# Mutating an antibody against TFB5

The starting design is an antibody Fv modelled against the strands and a neighbouring helix of its target, general transcription and DNA repair factor IIH subunit TFB5 from Dothideomycetes incertae sedis.

Target sequence: MPKATPGVLVQCDPSIKAIINKIDAERNDYIIEDIDDETCVVKESKYKELQERLKEELKDTVKEAEESGSD

Starting design: VH: QVQLVQSGAEVKKPGASVKVSCKASGYTFTSNVVHWVRQAPGQGLEWVGWITLKSGKPFYAQKFRGRVTMTRDTSISTAYMELSRLRSDDTAVYYCARVIPLPFISQQGLDPWGRGTLVTVSS VL: QAVLTQPPSVSGAPGQRVTISCTGSSSNINEDFPVHWYQQLPGTAPKLLIYENDKRPSGVPDRFSGSKSGTSASLAITGLQAEDEADYYCQSRGGEISGQVFGGGTQLTVL

Folding the sequences together gives this model.
């Protein structure tokens, strides 16, 4: 029985897309098709995990900016 | 506000092709993905496909593959859908819609919609 | 056969609460995949009513609400008004294929 790899269309601004690409670069576990700097298709089975990792990366990025402040 | 202005109604014979346009008015394109959805008279909504505006990459519902072509021209803020080898059951209103923008990932809620283009296919 | 099943019609009296169900397979509706809802008044284009299961766009009154559980979603309308008489569609991703699918639609009558 052939297995389809179902995908989820992801649309976001380019800065978010760059973070997704960074996350995916570890093992190429998430992206089925990299379409452009605002769009990709992500594996259905990995979509929740990607959203959670993206949330963590954004929280850390905001926290780093706040902590670094001006010297 | 963003408005999607669609081309006017068309009457076609079976076997012909039709090309419907969808122009963003009042603002530049605000989202990368444009969806096309059709509605036959007295029937429900049927998803046809999407196209990305930046790269022009389309994805079509399987029912329409081989007959539909989606393109865009970013210089005039316009997306197109062309349907070939028309049949009488392709008679429908064809809508374009964009994706509601969200701060992180947009999950394909469609807003706004064009007013639709009626395509009538009859002998 | 619609991939997402909605009742063909529902009705209610002014002031009452009605619900409209949308049922699919786990490939369409699950914990990770959102459901969106549209209102279509006669002769008009659909209008986004609820997105991402339970969120309202600006301008949609809070008497419209959405929820999702298991492979089903529900649209609730409280304080039913005559102007709510319309067709309502759910939307989710399209099963094993990438893309989108709509439910068959529900005609709401206000009696």
């Amino acid at each position: 029985m052939p297995k389809a790899t179902p995908g989820v269309l992801v649309q976001c601004d380019p800065s978010i897309k760059a973070i997704i690409n960074k996350i995916d670069a570890e093992r190429n576990d998430y992206i089925i098709e990299d379409i452009d700097d605002e769009t990709c298709v992500v594996k259905e089975s990995k979509y929740k995990e990607l959203q959670e990792r993206l949330k963590e990366e954004l929280k850390d990025t905001v926290k780093e900016a706040e902590e670094s402040g001006s010297d | 506000q963003v408005q999607l202005v669609q081309s006017g109604a068309e009457v076609k014979k079976p076997g012909a092709s039709v090309k419907v346009s969808c122009k963003a008015s009042g603002y530049t394109f605000t989202s990368n993905v444009v969806h096309w959805v059709r509605q036959a008279p007295g029937q429900g909504l049927e998803w046809v496909g999407w196209i990305t505006l930046k790269s022009g990459k389309p994805f079509y519902a399987q029912k329409f593959r081989g007959r539909v072509t989606m393109t865009r021209d970013t210089s005039i803020s316009t997306a197109y859908m062309e349907l070939s080898r028309l049949r009488s059951d392709d008679t429908a209103v064809y809508y374009c819609a964009r994706v509601i923008p969200l701060p992180f990932i947009s999950q394909q809620g469609l807003d706004p919609w064009g007013r639709g283009t009626l395509v009538t296919v009859s002998s | 056969q619609a991939v997402l099943t909605q009742p063909p019609s529902v009705s209610g009296a002014p002031g009452q609460r009605v619900t409209i169900s949308c049922t699919g397979s786990s490939s369409n509706i699950n914990e990770d995949f959102p459901v969106h809802w549209y209102q279509q008044l006669p002769g008009t284009a659909p209008k986004l009513l609820i997105y991402e299961n339970d969120k309202r766009p600006s301008g949609v009154p809070d008497r419209f609400s959405g929820s999702k559980s298991g492979t089903s979603a529900s649209l609730a309308i409280t304080g039913l008004q005559a102007e709510d008489e319309a067709d309502y569609y759910c939307q989710s991703r399209g099963g094993e294929i990438s893309g989108q699918v709509f439910g068959g639609g529900t005609q709401l009558t206000v009696l």

Residues are numbered sequentially along each chain. All structures and binding changes here are computed, not measured.

Heavy-chain CDR-H1 and CDR-H3 converge on target Gln11, while CDR-H2 faces the target's acidic Glu33, Asp36, Asp37 and Glu38. Heavy-chain Phe104 and Ile105 cover a hydrophobic patch formed by target Val10, Leu54 and Leu58. The light chain rests against target Val8, Glu44, Tyr47 and Lys48.

Each mutant is made from the baseline, the best design so far.

## Heavy-chain Q108S + light-chain R93N

Problem: Would this mutant lose grip on the target?

Solution: No, its predicted grip stays about the same, and the baseline stands. Heavy-chain Ser108 gives up glutamine's contact with target Leu9, and light-chain Asn93 loses arginine's salt bridge to target Glu44. New contacts from other residues to target Val8 and Glu44 may compensate.

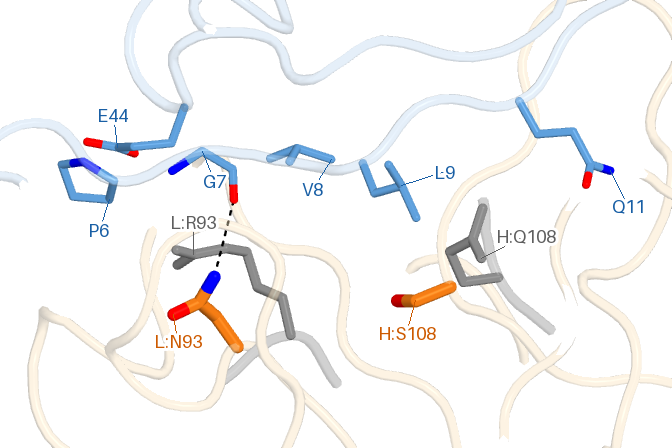
Light-chain R93N + heavy-chain Q108S, with old side chains in gray, new ones in orange, and target residues including Leu9 and Glu44 in blue. Each close-up shows one of several predicted models, with close polar atoms joined by dashes; the text goes by what most predictions agree on, which may be fewer bonds.

## Light-chain S98P

Problem: Does S98P compromise binding?

Solution: Yes, predicted binding is compromised. In CDR-L3, serine only grazes target Gly7 and Val41, and proline only grazes target Gly7 and Leu9. These contacts explain little, though proline's rigid backbone may suit the loop poorly.

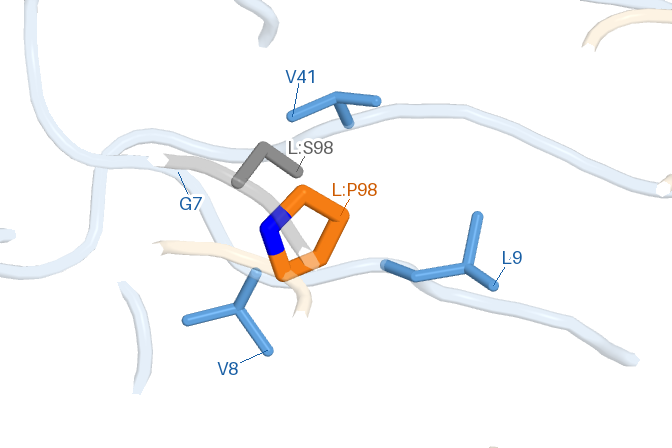
Light-chain S98P beside target Gly7, Leu9 and Val41.

## Heavy-chain V33T + K57Y

Problem: True or false: this mutant would outperform the baseline.

Solution: False, it is predicted to underperform. Heavy-chain Thr33 adds a hydrogen bond to target Gln11 but loses valine's packing against target Leu9 and Gln11. Heavy-chain Tyr57 still touches target Glu33 and Ile35, without lysine's salt bridge. Either loss could outweigh the added bond.

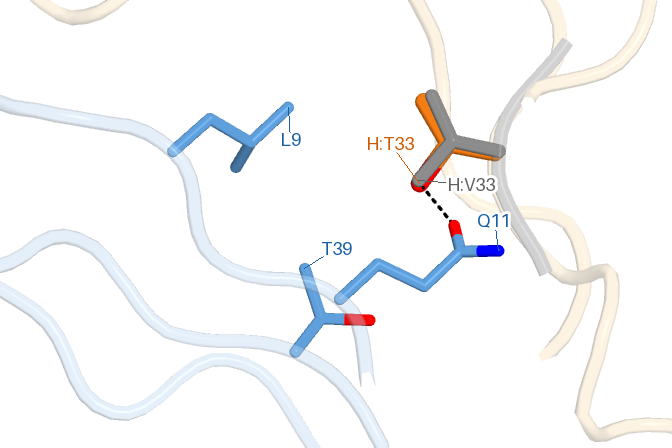
Heavy-chain V33T beside target Leu9, Gln11 and Thr39.

## Heavy-chain S106G

Problem: What is the expected affinity change for S106G?

Solution: A predicted decrease. This CDR-H3 serine lies against target Gln11, and their backbones share a hydrogen bond. Glycine loses both interactions and merely brushes target Tyr47, while neighbouring contacts rearrange. Since glycine has the backbone atoms for that bond, its flexibility may be letting the loop shift.

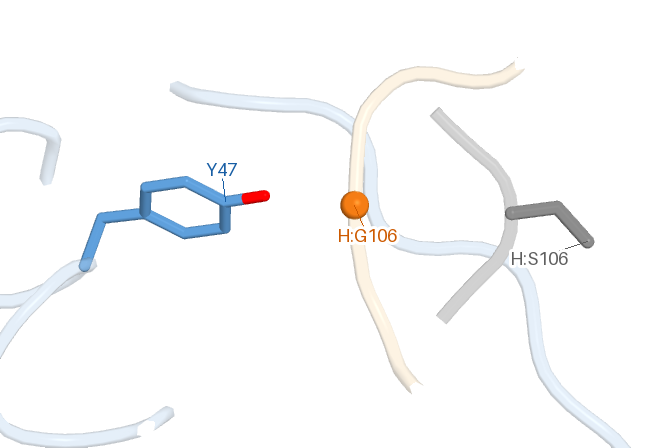
Heavy-chain S106G near target Tyr47, with the old binder laid onto the new pose.

## Light-chain R93Q

Problem: State whether R93Q is favourable or unfavourable for binding.

Solution: Neither; it looks neutral in the model and is not kept. The salt bridge from CDR-L3 to target Glu44 gives way to a hydrogen bond with the backbone of target Gly7, and heavy-chain Gln108 gains one with target Leu9. As with R93N, the bridge appears replaceable.

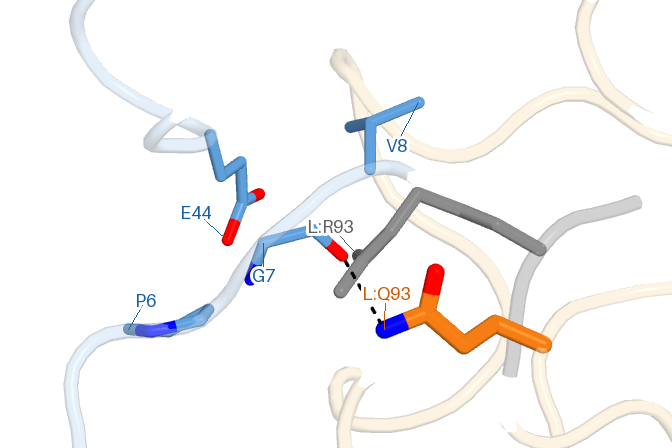
Light-chain R93Q beside target Gly7 and Glu44.

## Heavy-chain V33H + I105W

Problem: If this mutant were made, would its grip loosen?

Solution: Yes, its predicted grip loosens greatly. In the baseline, heavy-chain Val33 fits against target Leu9 and Gln11, and heavy-chain Ile105 against target Val10 and Leu54. The mutant cannot be placed reliably, so crowding by either larger ring is only a guess.

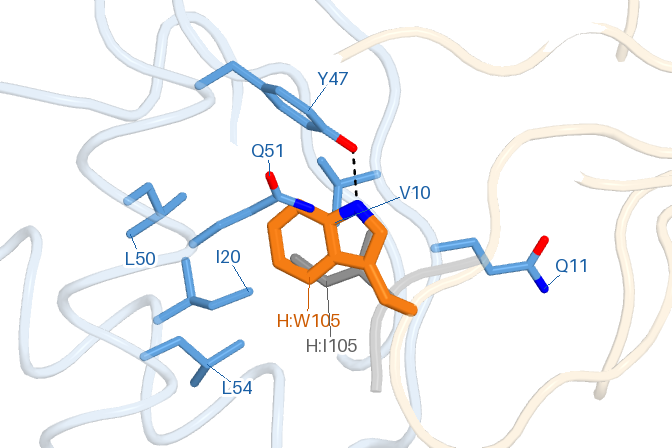
Heavy-chain I105W beside target Val10, Tyr47 and Leu54.

## Heavy-chain N32S

Problem: Say whether N32S compromises binding.

Solution: It does, according to the prediction. This CDR-H1 asparagine hydrogen-bonds to target Asp36 and Thr39 and, through a backbone bond, to Gln11. Serine hardly reaches the target, and heavy-chain Lys54 also loses its salt bridge to target Glu38. The longer amide seems to organise this polar network.

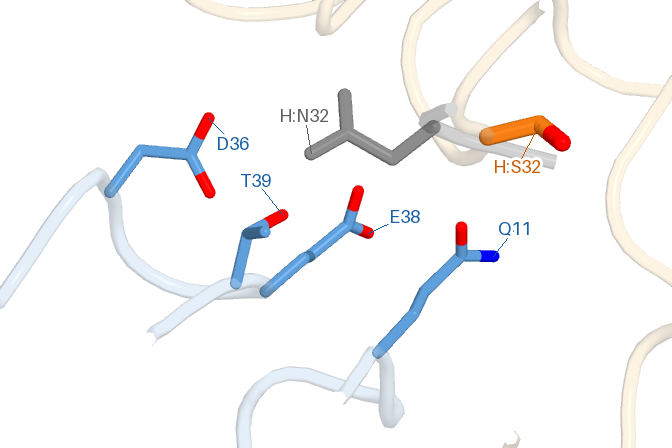
Heavy-chain N32S beside target Gln11, Asp36, Glu38 and Thr39.

## Heavy-chain S55F

Problem: True or false: S55F would bind better than the baseline.

Solution: False, it is predicted to bind far worse. This CDR-H2 serine nestles against target Asp36 and hydrogen-bonds to it. The mutant has no dependable pose, plausibly because a bulky ring without a hydroxyl is a poor partner for a nearby carboxylate.

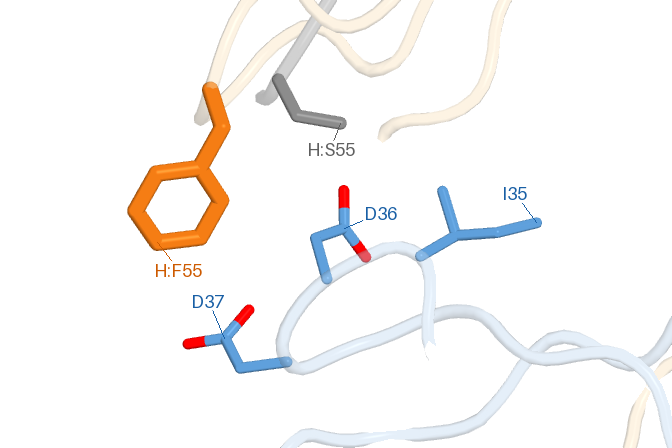
Heavy-chain S55F beside target Ile35, Asp36 and Asp37.

## Heavy-chain S106Y

Problem: How is affinity expected to change with S106Y?

Solution: It is expected to fall. Serine's packing and backbone bond with target Gln11 disappear, and tyrosine finds no lasting contact. With both glycine and tyrosine doing worse, the position seems to need a small residue that still restrains the loop.

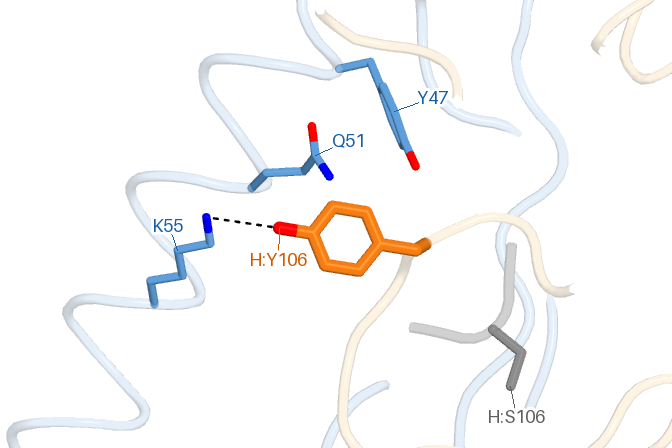
Heavy-chain S106Y near target Tyr47, Gln51 and Lys55, with the old binder laid onto the new pose.

## Heavy-chain V99H

Problem: Is V99H favourable or unfavourable for binding?

Solution: Unfavourable, in the model. This CDR-H3 valine rests against target Gln11, which histidine only skims. Contacts appear elsewhere, but heavy-chain Gln108 loses its packing against target Leu9. A compact nonpolar side chain probably fits here better than a polar ring.

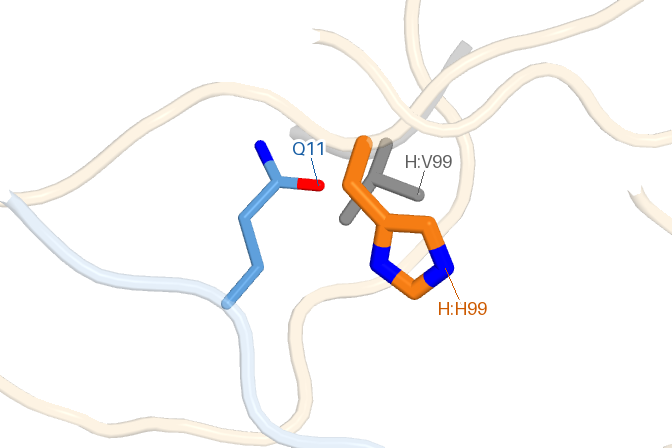
Heavy-chain V99H beside target Gln11.

## Heavy-chain Q107P

Problem: Would the Q107P mutant lose grip on the target?

Solution: No, its predicted grip tightens, and it becomes the baseline. Glutamine's hydrogen bonds to target Tyr47 and Gln51 give way to proline packing against that tyrosine. Heavy-chain Ile105 now reaches both of those residues, and heavy-chain Gln108 bonds to the backbone of target Leu9, although heavy-chain Val33 loses its packing with target Gln11. Proline may hold CDR-H3 in a shape worth more than the lost bonds.

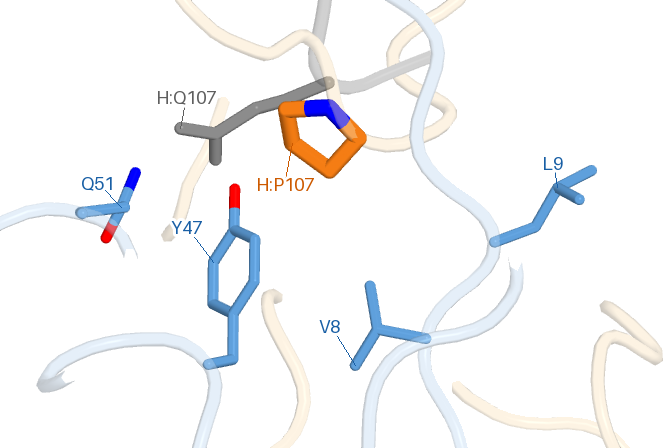
Heavy-chain Q107P beside target Tyr47 and Gln51.

## Heavy-chain L53P + F104L

Problem: Does this pair of mutations compromise binding?

Solution: Yes, predicted binding suffers severely. Heavy-chain Leu104 keeps phenylalanine's contact with target Leu54 and trades target Leu58 for Lys55. Heavy-chain position 53 has no stable contact before or after, yet heavy-chain Asn32 loses its bonds to target Gln11 and Asp36. Proline may distort CDR-H2 and disturb the adjacent loop, but this pair cannot separate the two mutations.

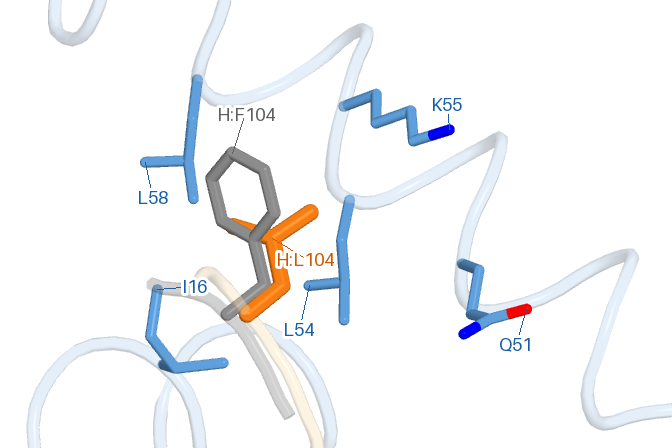
Heavy-chain F104L beside target Leu54, Lys55 and Leu58.

## Heavy-chain S31G + K54N

Problem: True or false: this mutant would beat the baseline.

Solution: False, it is predicted to fall far short. Heavy-chain Gly31 loses the hydrogen bond that serine makes to target Gln11 in the baseline. Heavy-chain Asn54 replaces lysine's salt bridges to target Asp37 and Glu38 with a hydrogen bond to the former. Removing positive charge beside this acidic loop probably hurts, though either mutation may contribute.

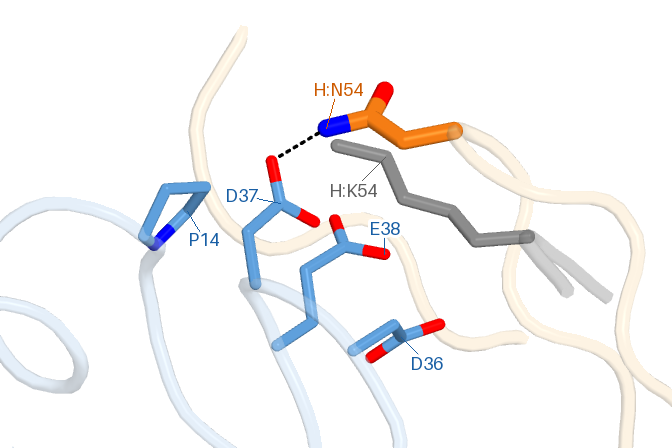
Heavy-chain K54N beside target Asp36, Asp37 and Glu38.

## Heavy-chain V99Y + I105V

Problem: What affinity change is expected for this mutant?

Solution: A large predicted decrease. In the baseline, heavy-chain Val99 meets target Gln11, and heavy-chain Ile105 lies among target Val10, Cys12, Tyr47, Gln51 and Leu54. Tyrosine might crowd the first site and valine underfill the second, but the mutant's placement is too uncertain to tell.

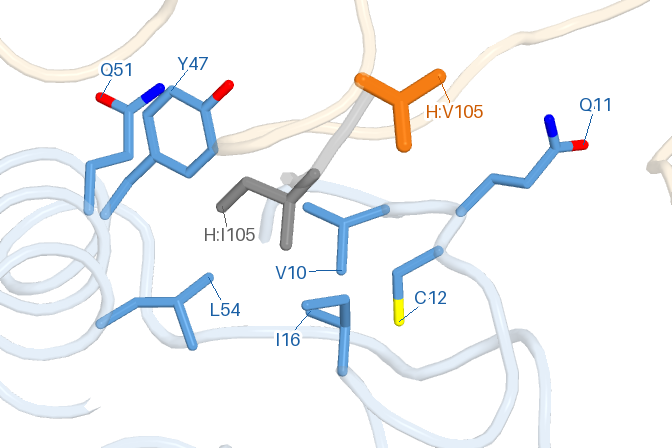
Heavy-chain I105V near target Val10, Tyr47 and Leu54, with the mutant laid onto the earlier design's pose.

## Light-chain I97P

Problem: State whether I97P helps or hinders binding.

Solution: It is predicted to hinder it. This CDR-L3 isoleucine leans on target Val41, whereas proline meets target Ala4 instead. The cost may come from leaving a hydrophobic partner on the strand or from constraining the loop.

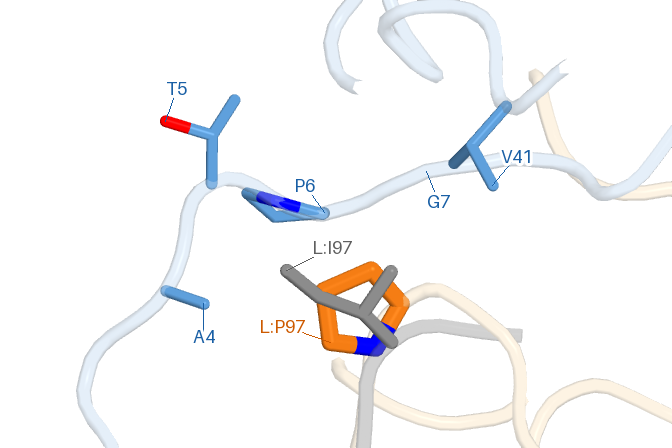
Light-chain I97P beside target Ala4 and Val41.

## Heavy-chain F104G + Q108S

Problem: Would these mutations loosen the antibody's grip?

Solution: Yes, the modelled grip loosens sharply. Heavy-chain Gly104 has no side chain to cover target Leu54 and Leu58, and heavy-chain Ser108 lets go of target Leu9. The backbone bond between heavy-chain Ser106 and target Gln11 also goes. Q108S was tolerated in an earlier pair, so suspicion falls on F104G, without proof.

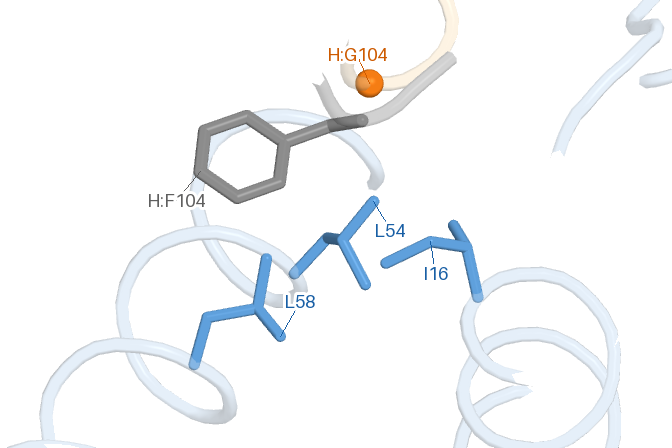
Heavy-chain F104G beside target Ile16, Leu54 and Leu58.

## Heavy-chain V33Y + light-chain I97N

Problem: Say whether this combination compromises binding.

Solution: It does, and the predicted loss is large. The mutations replace heavy-chain Val33, which touches target Leu9, and light-chain Ile97, which touches target Val41. No trustworthy pose emerges, but added bulk at the first site or polarity at the second could spoil these hydrophobic contacts.

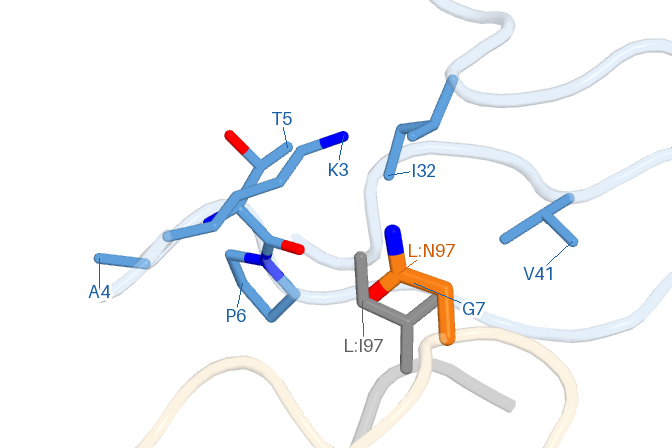
Light-chain I97N beside target Gly7, Ile32 and Val41.

## Heavy-chain F104L + light-chain S98G

Problem: True or false: this mutant would outperform the baseline.

Solution: True, it is predicted to outperform it and becomes the baseline. Heavy-chain Leu104 lies against target Lys55 and Leu58, where phenylalanine meets Leu54 and Leu58. Light-chain Gly98, like serine, scarcely touches the target. Light-chain Glu31 regains its salt bridge to target Lys48, and light-chain Phe33 returns to target Tyr47 as heavy-chain Ile105 and Pro107 leave it.

Leucine may preserve hydrophobic cover while glycine lets the light chain settle, but neither mutation can be credited alone. The result also suggests that L53P was the liability in the earlier F104L pair.

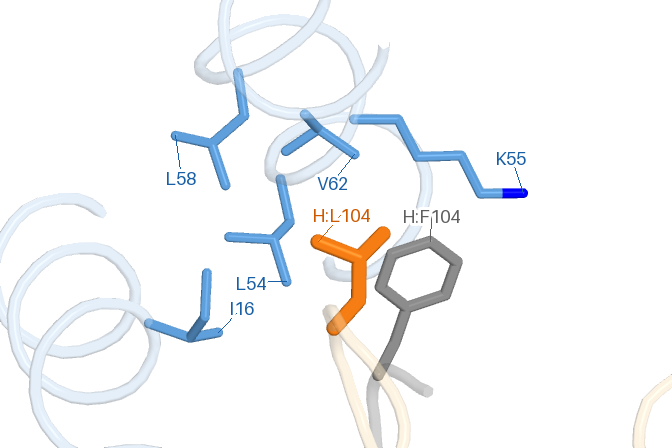
Heavy-chain F104L beside target Leu54, Lys55, Leu58 and Val62.

## Heavy-chain F104L + Q107P + light-chain S98G

The best design carries these three mutations. It is predicted to bind far better than the starting design, and its interface is modelled with confidence.

Final design: VH: QVQLVQSGAEVKKPGASVKVSCKASGYTFTSNVVHWVRQAPGQGLEWVGWITLKSGKPFYAQKFRGRVTMTRDTSISTAYMELSRLRSDDTAVYYCARVIPLPLISPQGLDPWGRGTLVTVSS VL: QAVLTQPPSVSGAPGQRVTISCTGSSSNINEDFPVHWYQQLPGTAPKLLIYENDKRPSGVPDRFSGSKSGTSASLAITGLQAEDEADYYCQSRGGEIGGQVFGGGTQLTVL

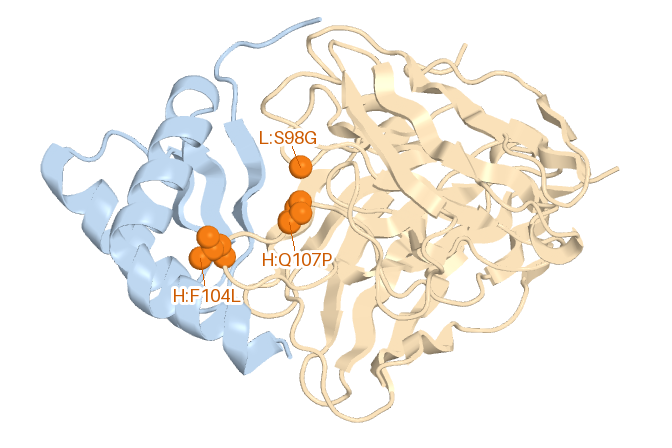
The whole final complex, with the target in pale blue, the binder in pale orange and the side chains that differ from the start as orange spheres.

## What this target wants from a binder

Around target Leu9 and Gln11, the predictions favour compact residues: heavy-chain Val33 and Val99 for packing, and heavy-chain Ser106 for its backbone bond. Along the acidic stretch from target Glu33 to Glu38, they favour hydrogen bonds from heavy-chain Asn32 and Ser55 and positive charge from heavy-chain Lys54 and Lys57. On the target's helix, they favour hydrophobic cover from heavy-chain Ile105 and a leucine or phenylalanine at heavy-chain 104. The evidence for heavy-chain positions 33, 54, 57, 104 and 105 comes only from paired mutations.

Loop shape appears to matter too. Proline is favoured at heavy-chain 107, but disfavoured at light-chain 97 and 98 and probably at heavy-chain 53. The salt bridge from light-chain Arg93 looks optional. Overall, the predictions favour keeping bulky rings out of the close-fitting sites by target Gln11 and Asp36, and avoiding glycine at heavy-chain 106 and probably 104.